Scientist: The target is interleukin-1, with this sequence: MEQHQLLRYPSHHLIRDSQQMVWILKGKSLIAVPFSDNVRPVSLAIIACRDTEFYSEGKGTPFYLGIKDQNLCLCCTEIQGIPTLQLQERNIMDLYWETKGQESFLFFSSEEGSTFVFQSVSCPGWFIATSSVVGQPVTLTKERGTTENTNFYLDGEN

The starting minibinder is: MSERDEGAQDLEIEFEFEDLGERLRLRISAPGVPPRDQLRVAALAMRLAKQVDRAFRAYVRRRR

Here is the predicted structure of the unmutated complex.
């Protein structure tokens, strides 16, 4: 182990949608709000899944997504038959070290221009989305339409 | 390009492949990855790992 502990596997990012809203953590929900000095945006932790069974050309790269310093990971869970985005208490590095990919915690990342799109691996066709209405939860949607944003900018963080 | 962009982080991923009792370990390291390239370099590593996985399985199974 190097002197720096090699804690560089997750990269950390500020995430913003097409309306420049950032994410904040409120209880067990991620909420999209405009940035201001009174807002403390989450730092999104991102690390690739090491299970190549989830890699497929053309589908994007499978990643685990977490909230830095909160021991929380984004997960797609069916609630009453509907894929639903949840934050579950889980250490992202524990997910990374598991030999078998933890499908409900995986999202395919793909680029569209200078933005990224995140599709649930366990629930194909469902995408991480924010509403065009300020202060609404980050969700999953199966319709990439005008009322919901599925394209995100990722800024690096030290 | 500068070797040290502001906000750059090292990327390190370790894969382990197993087939028919044979094992192969692959470590991919990329020092000083700029923030804009973090997901891209990870994607490249995954693509390469898949190719290694396929080649490894073909080698192991050809001998059987």
């Amino acid at each position: 182990m190097e002197q720096h502990q090699l804690l560089r596997y997750p990269s950390h990012h500020l995430i913003r949608d097409s309306q420049q809203m950032v994410w904040i953590l409120k209880g067990k929900s991620l909420i999209a709000v405009p940035f201001s000095d009174n807002v403390r945006p989450v730092s999104l932790a991102i690390i690739a899944c090491r299970d190549t069974e989830f890699y497929s050309e053309g589908k994007g790269t499978p990643f685990y997504l977490g909230i830095k310093d909160q021991n929380l990971c984004l997960c797609c869970t069916e609630i009453q038959g509907i894929p639903t985005l949840q934050l579950q208490e889980r250490n992202i590095m524990d997910l990374y070290w598991e030999t078998k990919g933890q499908e409900s915690f995986l999202f395919f990342s793909s680029e569209e221009g200078s933005t990224f799109v995140f599709q649930s691996v366990s629930c194909p066709g469902w995408f991480i989305a924010t509403s065009s209405v300020v202060g609404q939860p980050v969700t999953l949607t199966k319709e990439r339409g005008t009322t919901e944003n599925t394209n995100f900018y990722l800024d690096g963080e030290n | 390009m500068s070797e040290r962009d502001e906000g750059a982080q090292d990327l390190e991923i370790e894969f382990e492949f197993e087939d028919l009792g044979e094992r192969l370990r692959l470590r991919i390291s990329a020092p000083g990855v700029p923030p804009r390239d973090q997901l891209r370099v990870a994607a490249l590593a995954m693509r390469l790992a898949k190719q290694v996985d396929r080649a490894f399985r073909a080698y192991v199974r050809r001998r059987r």

Colleague: All structures and binding effects here are model predictions, so experiments might show something different.

Scientist: The first mutant carries binder substitutions E6L, I13V, E14L and R47H. On the target, E6 grazes N158, I13 rests on R50, E14's backbone hydrogen-bonds to R50 and Y96, and R47 lies against Y55. What happens?

Colleague: It is expected to be a weaker binder than the start, our incumbent. No reliable binding arrangement emerges, so blame can't be assigned.

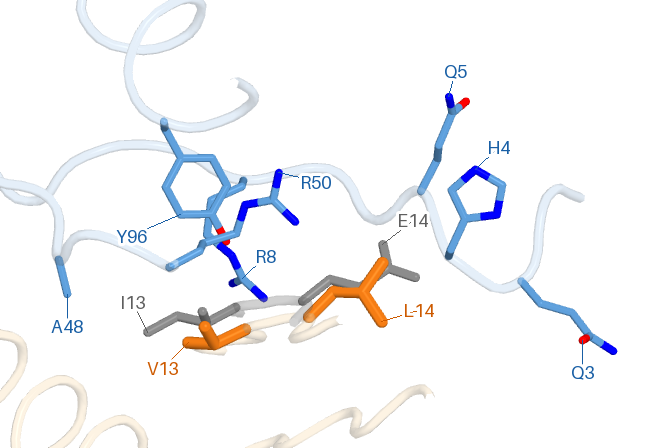
Binder E14L and I13V near target R8, R50 and Y96, with old side chains gray, new ones orange and target residues blue. Each close-up shows one of several predicted models, with close polar atoms joined by dashes; the description keeps to bonds found in a majority of the models.

Scientist: What about Q38L with R40L? In the binder's helix, Q38 meets target S11 and H13, and R40 forms a salt bridge with target E111.

Colleague: That ranks lower, with no dependable placement. Leucine cannot pair with E111's charge, which may contribute, though neither substitution is tested alone.

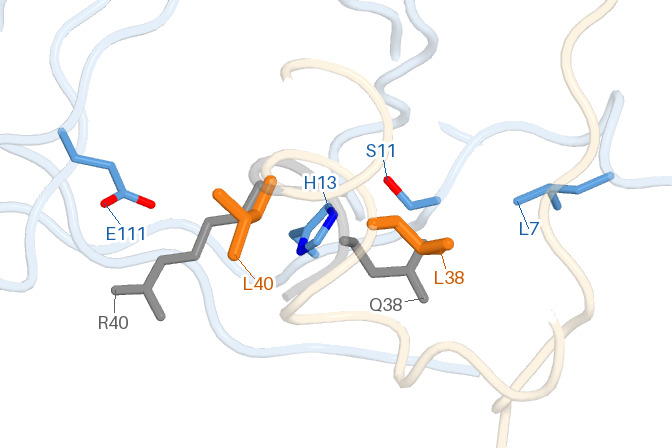
Binder Q38L and R40L near target S11, H13 and E111.

Scientist: And F15M with D53N? Strand residue F15 contacts target R50 and T52. Helix residue D53 hydrogen-bonds to T52, close to the target's similarly charged E53.

Colleague: Predicted binding is about unchanged. The binder shifts, with M15 only brushing target H4 and R50, and N53 brushing T52. Relief from charge repulsion may offset the lost contacts.

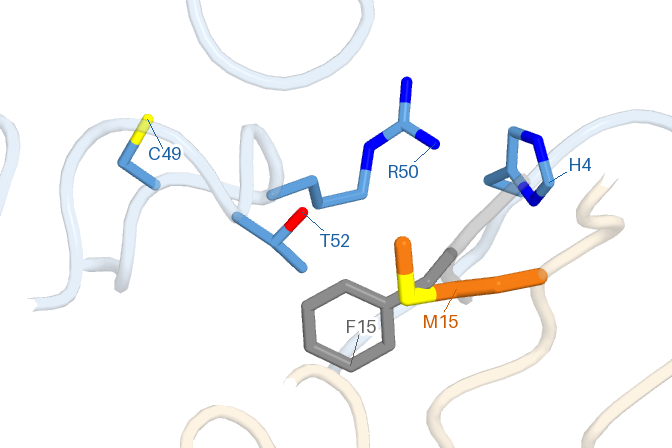
Binder F15M near target H4, R50 and T52.

Scientist: Next are D10W and E14T. Loop residue D10 has no lasting target contact, while E14 makes those backbone bonds.

Colleague: It ranks level with the incumbent. W10 finds no partner, and T14 keeps the bonds to target R50 and Y96, presumably because they don't require glutamate's side chain.

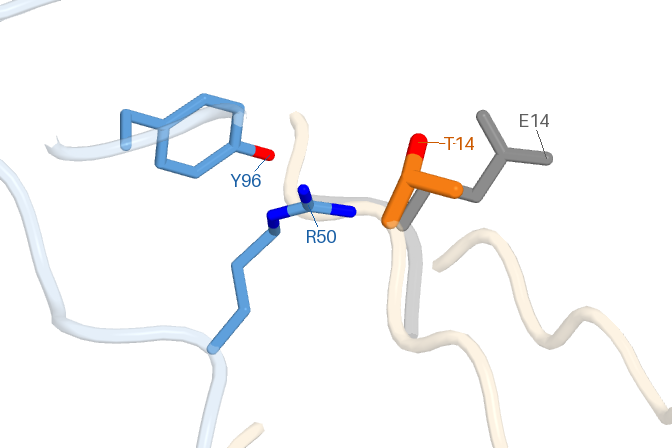
Binder E14T near target R50 and Y96.

Scientist: How about I13T, F17R, Q38T and R47Q? On the target, the old residues meet R50, T52 (lightly), S11 and H13, and Y55, respectively.

Colleague: Together they are predicted to weaken binding, and the complex is uncertain. Several contacts change at once, leaving the cause unclear.

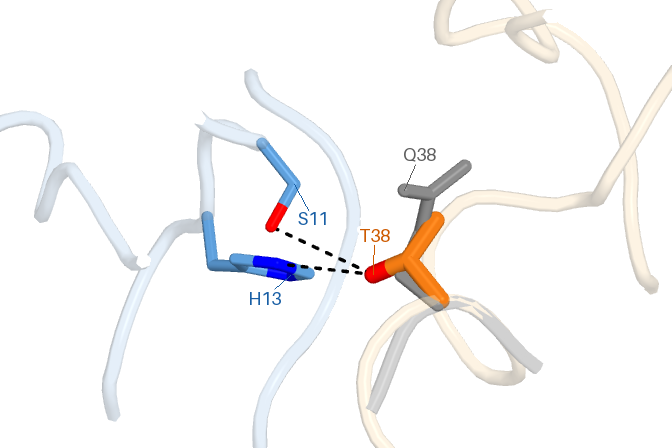
Binder Q38T near target S11 and H13.

Scientist: What does L39W do alone? This helix leucine sits among target I46, F63, F116 and L154.

Colleague: It is expected to be a much weaker binder, with no convincing fit. That hydrophobic pocket probably accommodates leucine but lacks room for tryptophan's double ring.

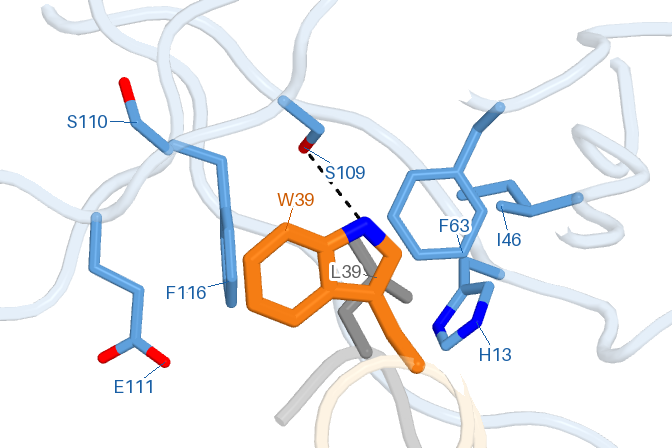
Binder L39W near target I46, F63 and F116.

Scientist: Now take I13H and E16D on the strand. I13 leans on target R50, and E16 has no stable partner.

Colleague: This ranks higher and becomes the incumbent. Binder H13 lightly touches target A48 and Y96, while D16 gains a salt bridge with target R50. The shorter acid may position its charge better, but the pair shares the credit.

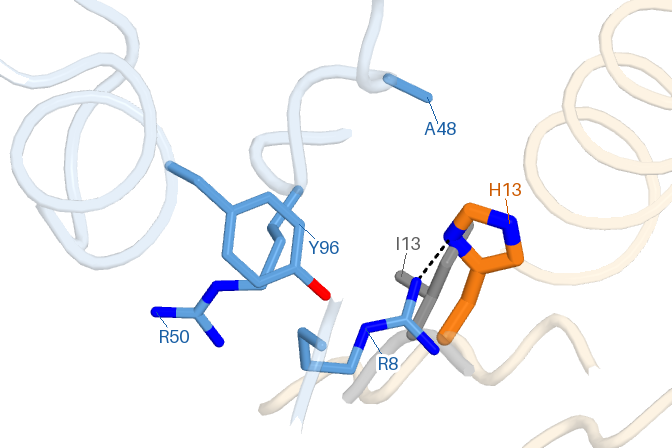
Binder I13H near target A48, R50 and Y96.

Scientist: What if we add E6I, F15L, A42V and K50Y? On the target, E6 skims N158, F15 meets R50 and A42 meets F63. K50 lies against T52 and Y55, hydrogen-bonding to T52's backbone.

Colleague: Weaker binding is predicted. I6 loses contact and L15 scarcely reaches R50. V42 and Y50 retain their packing, but Y50 lacks lysine's hydrogen bond. The binder also shifts and loses D16's salt bridge, so several losses may add up.

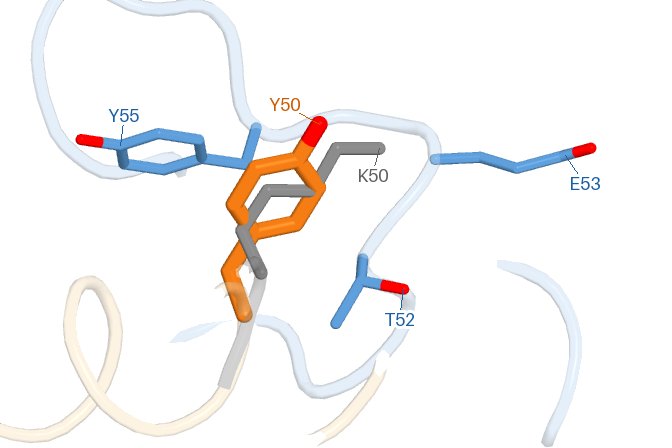
Binder K50Y near target T52, E53 and Y55.

Scientist: And A49G? That helix alanine only grazes target T52.

Colleague: It is predicted to strengthen binding greatly, giving a new incumbent. G49 still only grazes T52, but binder H13 now hydrogen-bonds to target C49's backbone, and binder E14 forms a salt bridge with target R8. Removing the methyl may let helix and strand settle differently; the local contact doesn't explain the gain.

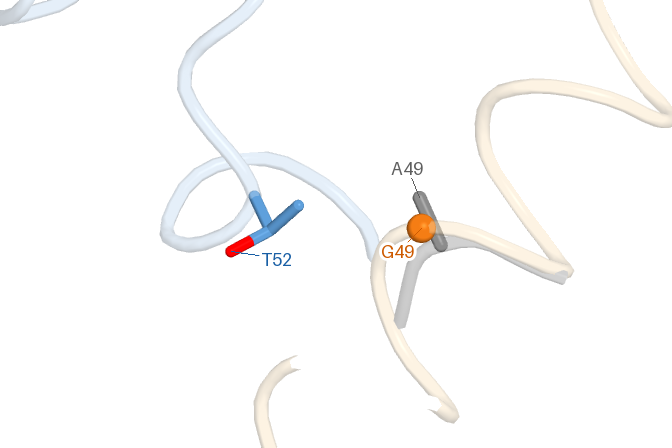
Binder A49G near target T52.

Scientist: Consider L11P, E12D, E14R and P35A. L11 has no regular target contact. E12 and E14 form salt bridges with target R8, E14's backbone bonds to target Y96, and P35 rests on target G156.

Colleague: The mutant ranks far lower and has no trustworthy placement. Arginine at 14 could repel R8, and proline could distort the strand, but neither effect is isolated.

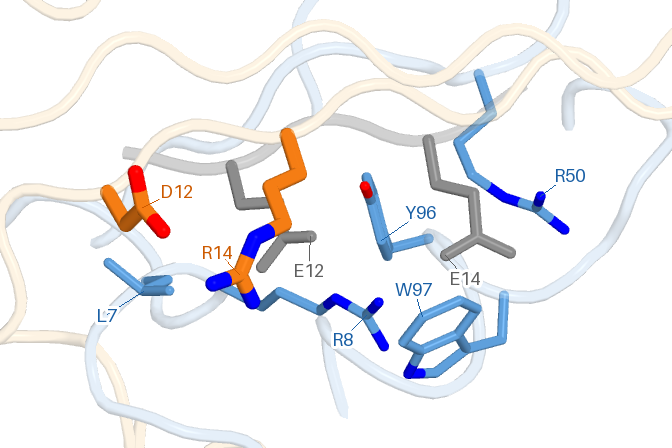
Binder E14R and E12D near target R8, Y96 and W97, with the mutant overlaid on the earlier design's position.

Scientist: What about L39Q with M46F? L39 contacts target H13, I46, F63 and F116. M46, further along the helix, spans target A48, C49, Y55, T61 and P62.

Colleague: Expect a weaker binder. Q39 meets I46, F116 and L154, placing a polar amide in greasy surroundings. F46 keeps Y55, T61 and P62 but trades A48 and C49 for D51 and T52. Either mismatch could be responsible.

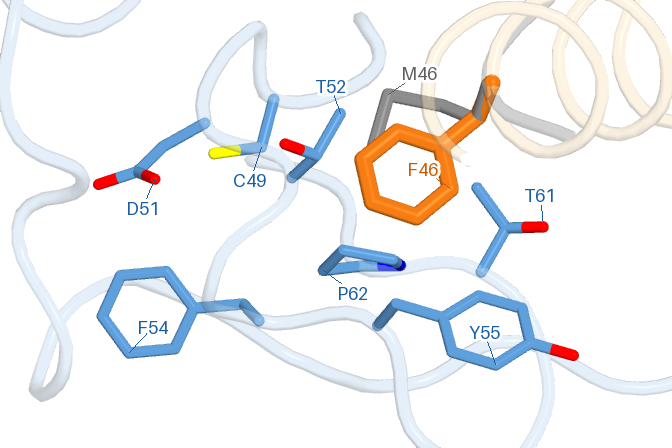
Binder M46F near target C49, D51, T52, Y55, T61 and P62.

Scientist: And D10E with M46L? D10 has no settled partner, and M46 covers that same patch.

Colleague: This is predicted to weaken binding sharply. E10 reaches target L6, but L46 retains only A48 and P62, and binder H13 loses its bond to target C49. Branched leucine probably lacks methionine's flexible reach, though D10E may contribute.

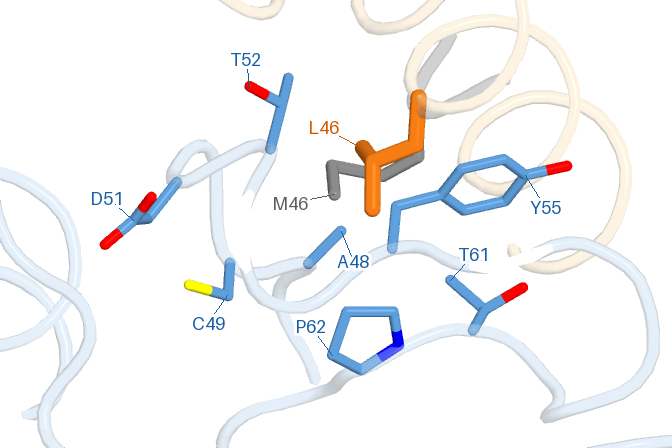
Binder M46L near target A48, C49, Y55 and P62.

Scientist: How do Q9R, E14D, Q38F and D53R fare? On the target, loop residue Q9 hydrogen-bonds to Y9's backbone, E14 engages R8 and Y96, Q38 touches S11, and D53 hydrogen-bonds to T52.

Colleague: The mutant is expected to be a stronger binder and takes over as incumbent. R9 bonds to the backbone of target L7 and R8. D14 hydrogen-bonds to target Y9 and Y96 and nestles against W97. F38 covers target S11 and H13, while R53 brushes target T52 and E53. The added bonds and packing, and removal of a negative charge near E53, plausibly outweigh the salt bridges lost at binder 14 and 16. No single substitution can claim the gain.

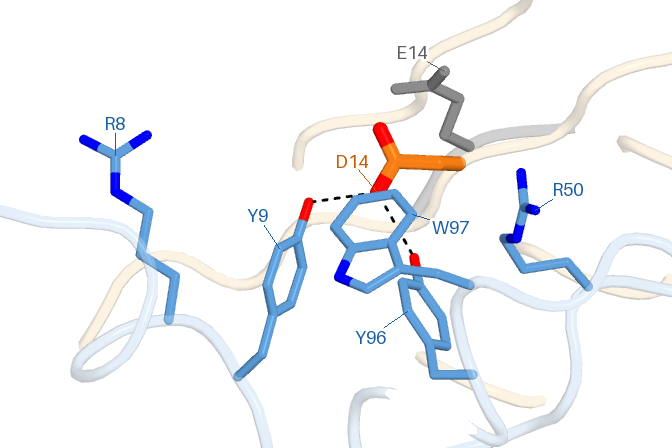
Binder E14D near target R8, Y9, Y96 and W97.

Scientist: Then E3V, D14E, F15K and F38Y? Loop residue E3 has no consistent target contact, F15 lies on target T52, and D14 and F38 sit as you describe.

Colleague: That ranks much lower, with no credible complex. Earlier incumbents carry E14, so the reversal alone seems an unlikely explanation. Lysine near target R50 or the added hydroxyl at 38 might be poorly tolerated.

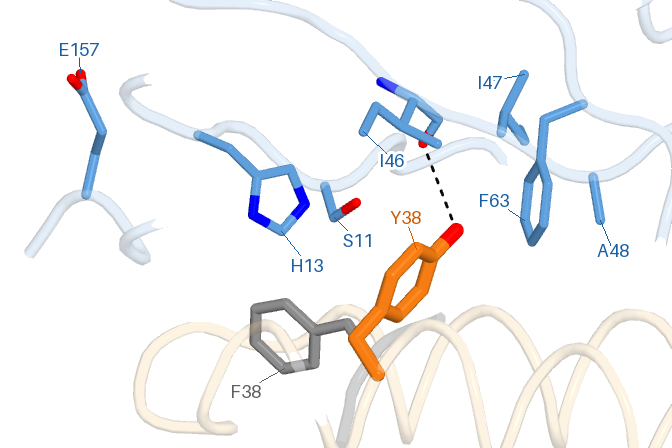
Binder F38Y near target S11 and H13.

Scientist: What about M46S with R57Y? M46 now contacts target A48, C49, Y55 and P62, while helix residue R57 has no persistent partner.

Colleague: A much weaker binder is expected. S46 touches only Y55, Y57 makes no lasting contact, and binder H13's bond to target C49 disappears. Serine is probably too small to fill methionine's space.

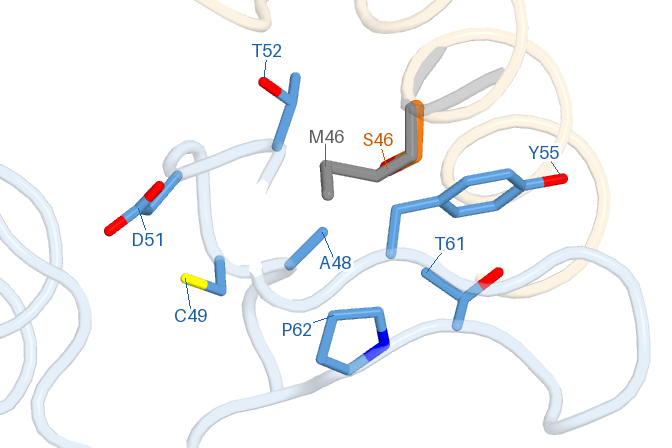
Binder M46S near target A48, C49, Y55 and P62.

Scientist: And R53V alone? The arginine makes only glancing contact with target T52 and E53.

Colleague: It is predicted to weaken binding severely. V53 loses touch with the target and the binder shifts, breaking the links from binder E12 to target R8 and binder H13 to target C49. Those slight contacts at 53 hardly explain so large a loss. Valine's poor helix preference may matter, since every other residue tried here is polar and lacks its beta branch.

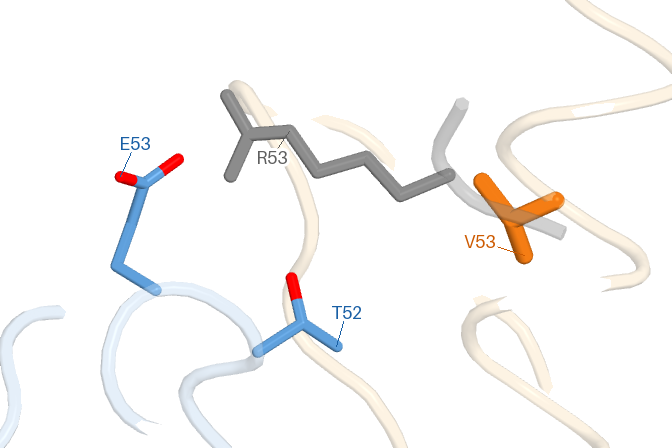
Binder R53V near target T52 and E53.

Scientist: Which design is best overall?

Colleague: The incumbent carrying Q9R, I13H, E14D, E16D, Q38F, A49G and D53R. It ranks far higher than the start, with a confidently predicted interface: MSERDEGARDLEHDFDFEDLGERLRLRISAPGVPPRDFLRVAALAMRLGKQVRRAFRAYVRRRR

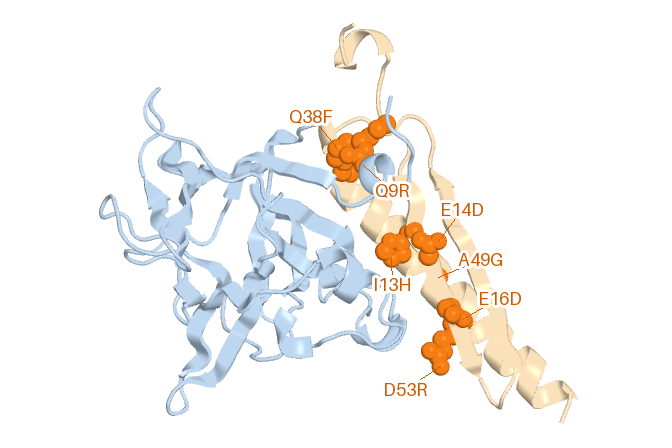
The whole final complex, with the target pale blue, the binder pale orange and side chains differing from the start as orange spheres.

Scientist: So what does this target want?

Colleague: On the binder's helix, the predictions favor leucine at 39 for the target's I46, F63, F116 and L154 pocket, and flexible methionine at 46 across A48, C49, Y55 and P62. Glycine at 49 is the clearest isolated gain. Around them, F38 covers target S11 and H13, R40 pairs with target E111, and K50 bonds to the backbone of target T52 and Y55.

On the loop and strand, they favor polar partners: R9 for the target backbone at L7 and R8, acids at 10 and 12 for R8's charge, histidine at 13 for C49's backbone, and aspartate at 14 for Y9 and Y96. Phenylalanines at 15 and 17 rest on target T52. Most of these preferences come from contacts or combined substitutions, so they are less certain.

The predictions argue most directly against tryptophan at 39 and valine at 53. More tentatively, avoid a polar residue at 39, smaller or more rigid replacements for M46, and a positive charge at 14 facing target R8.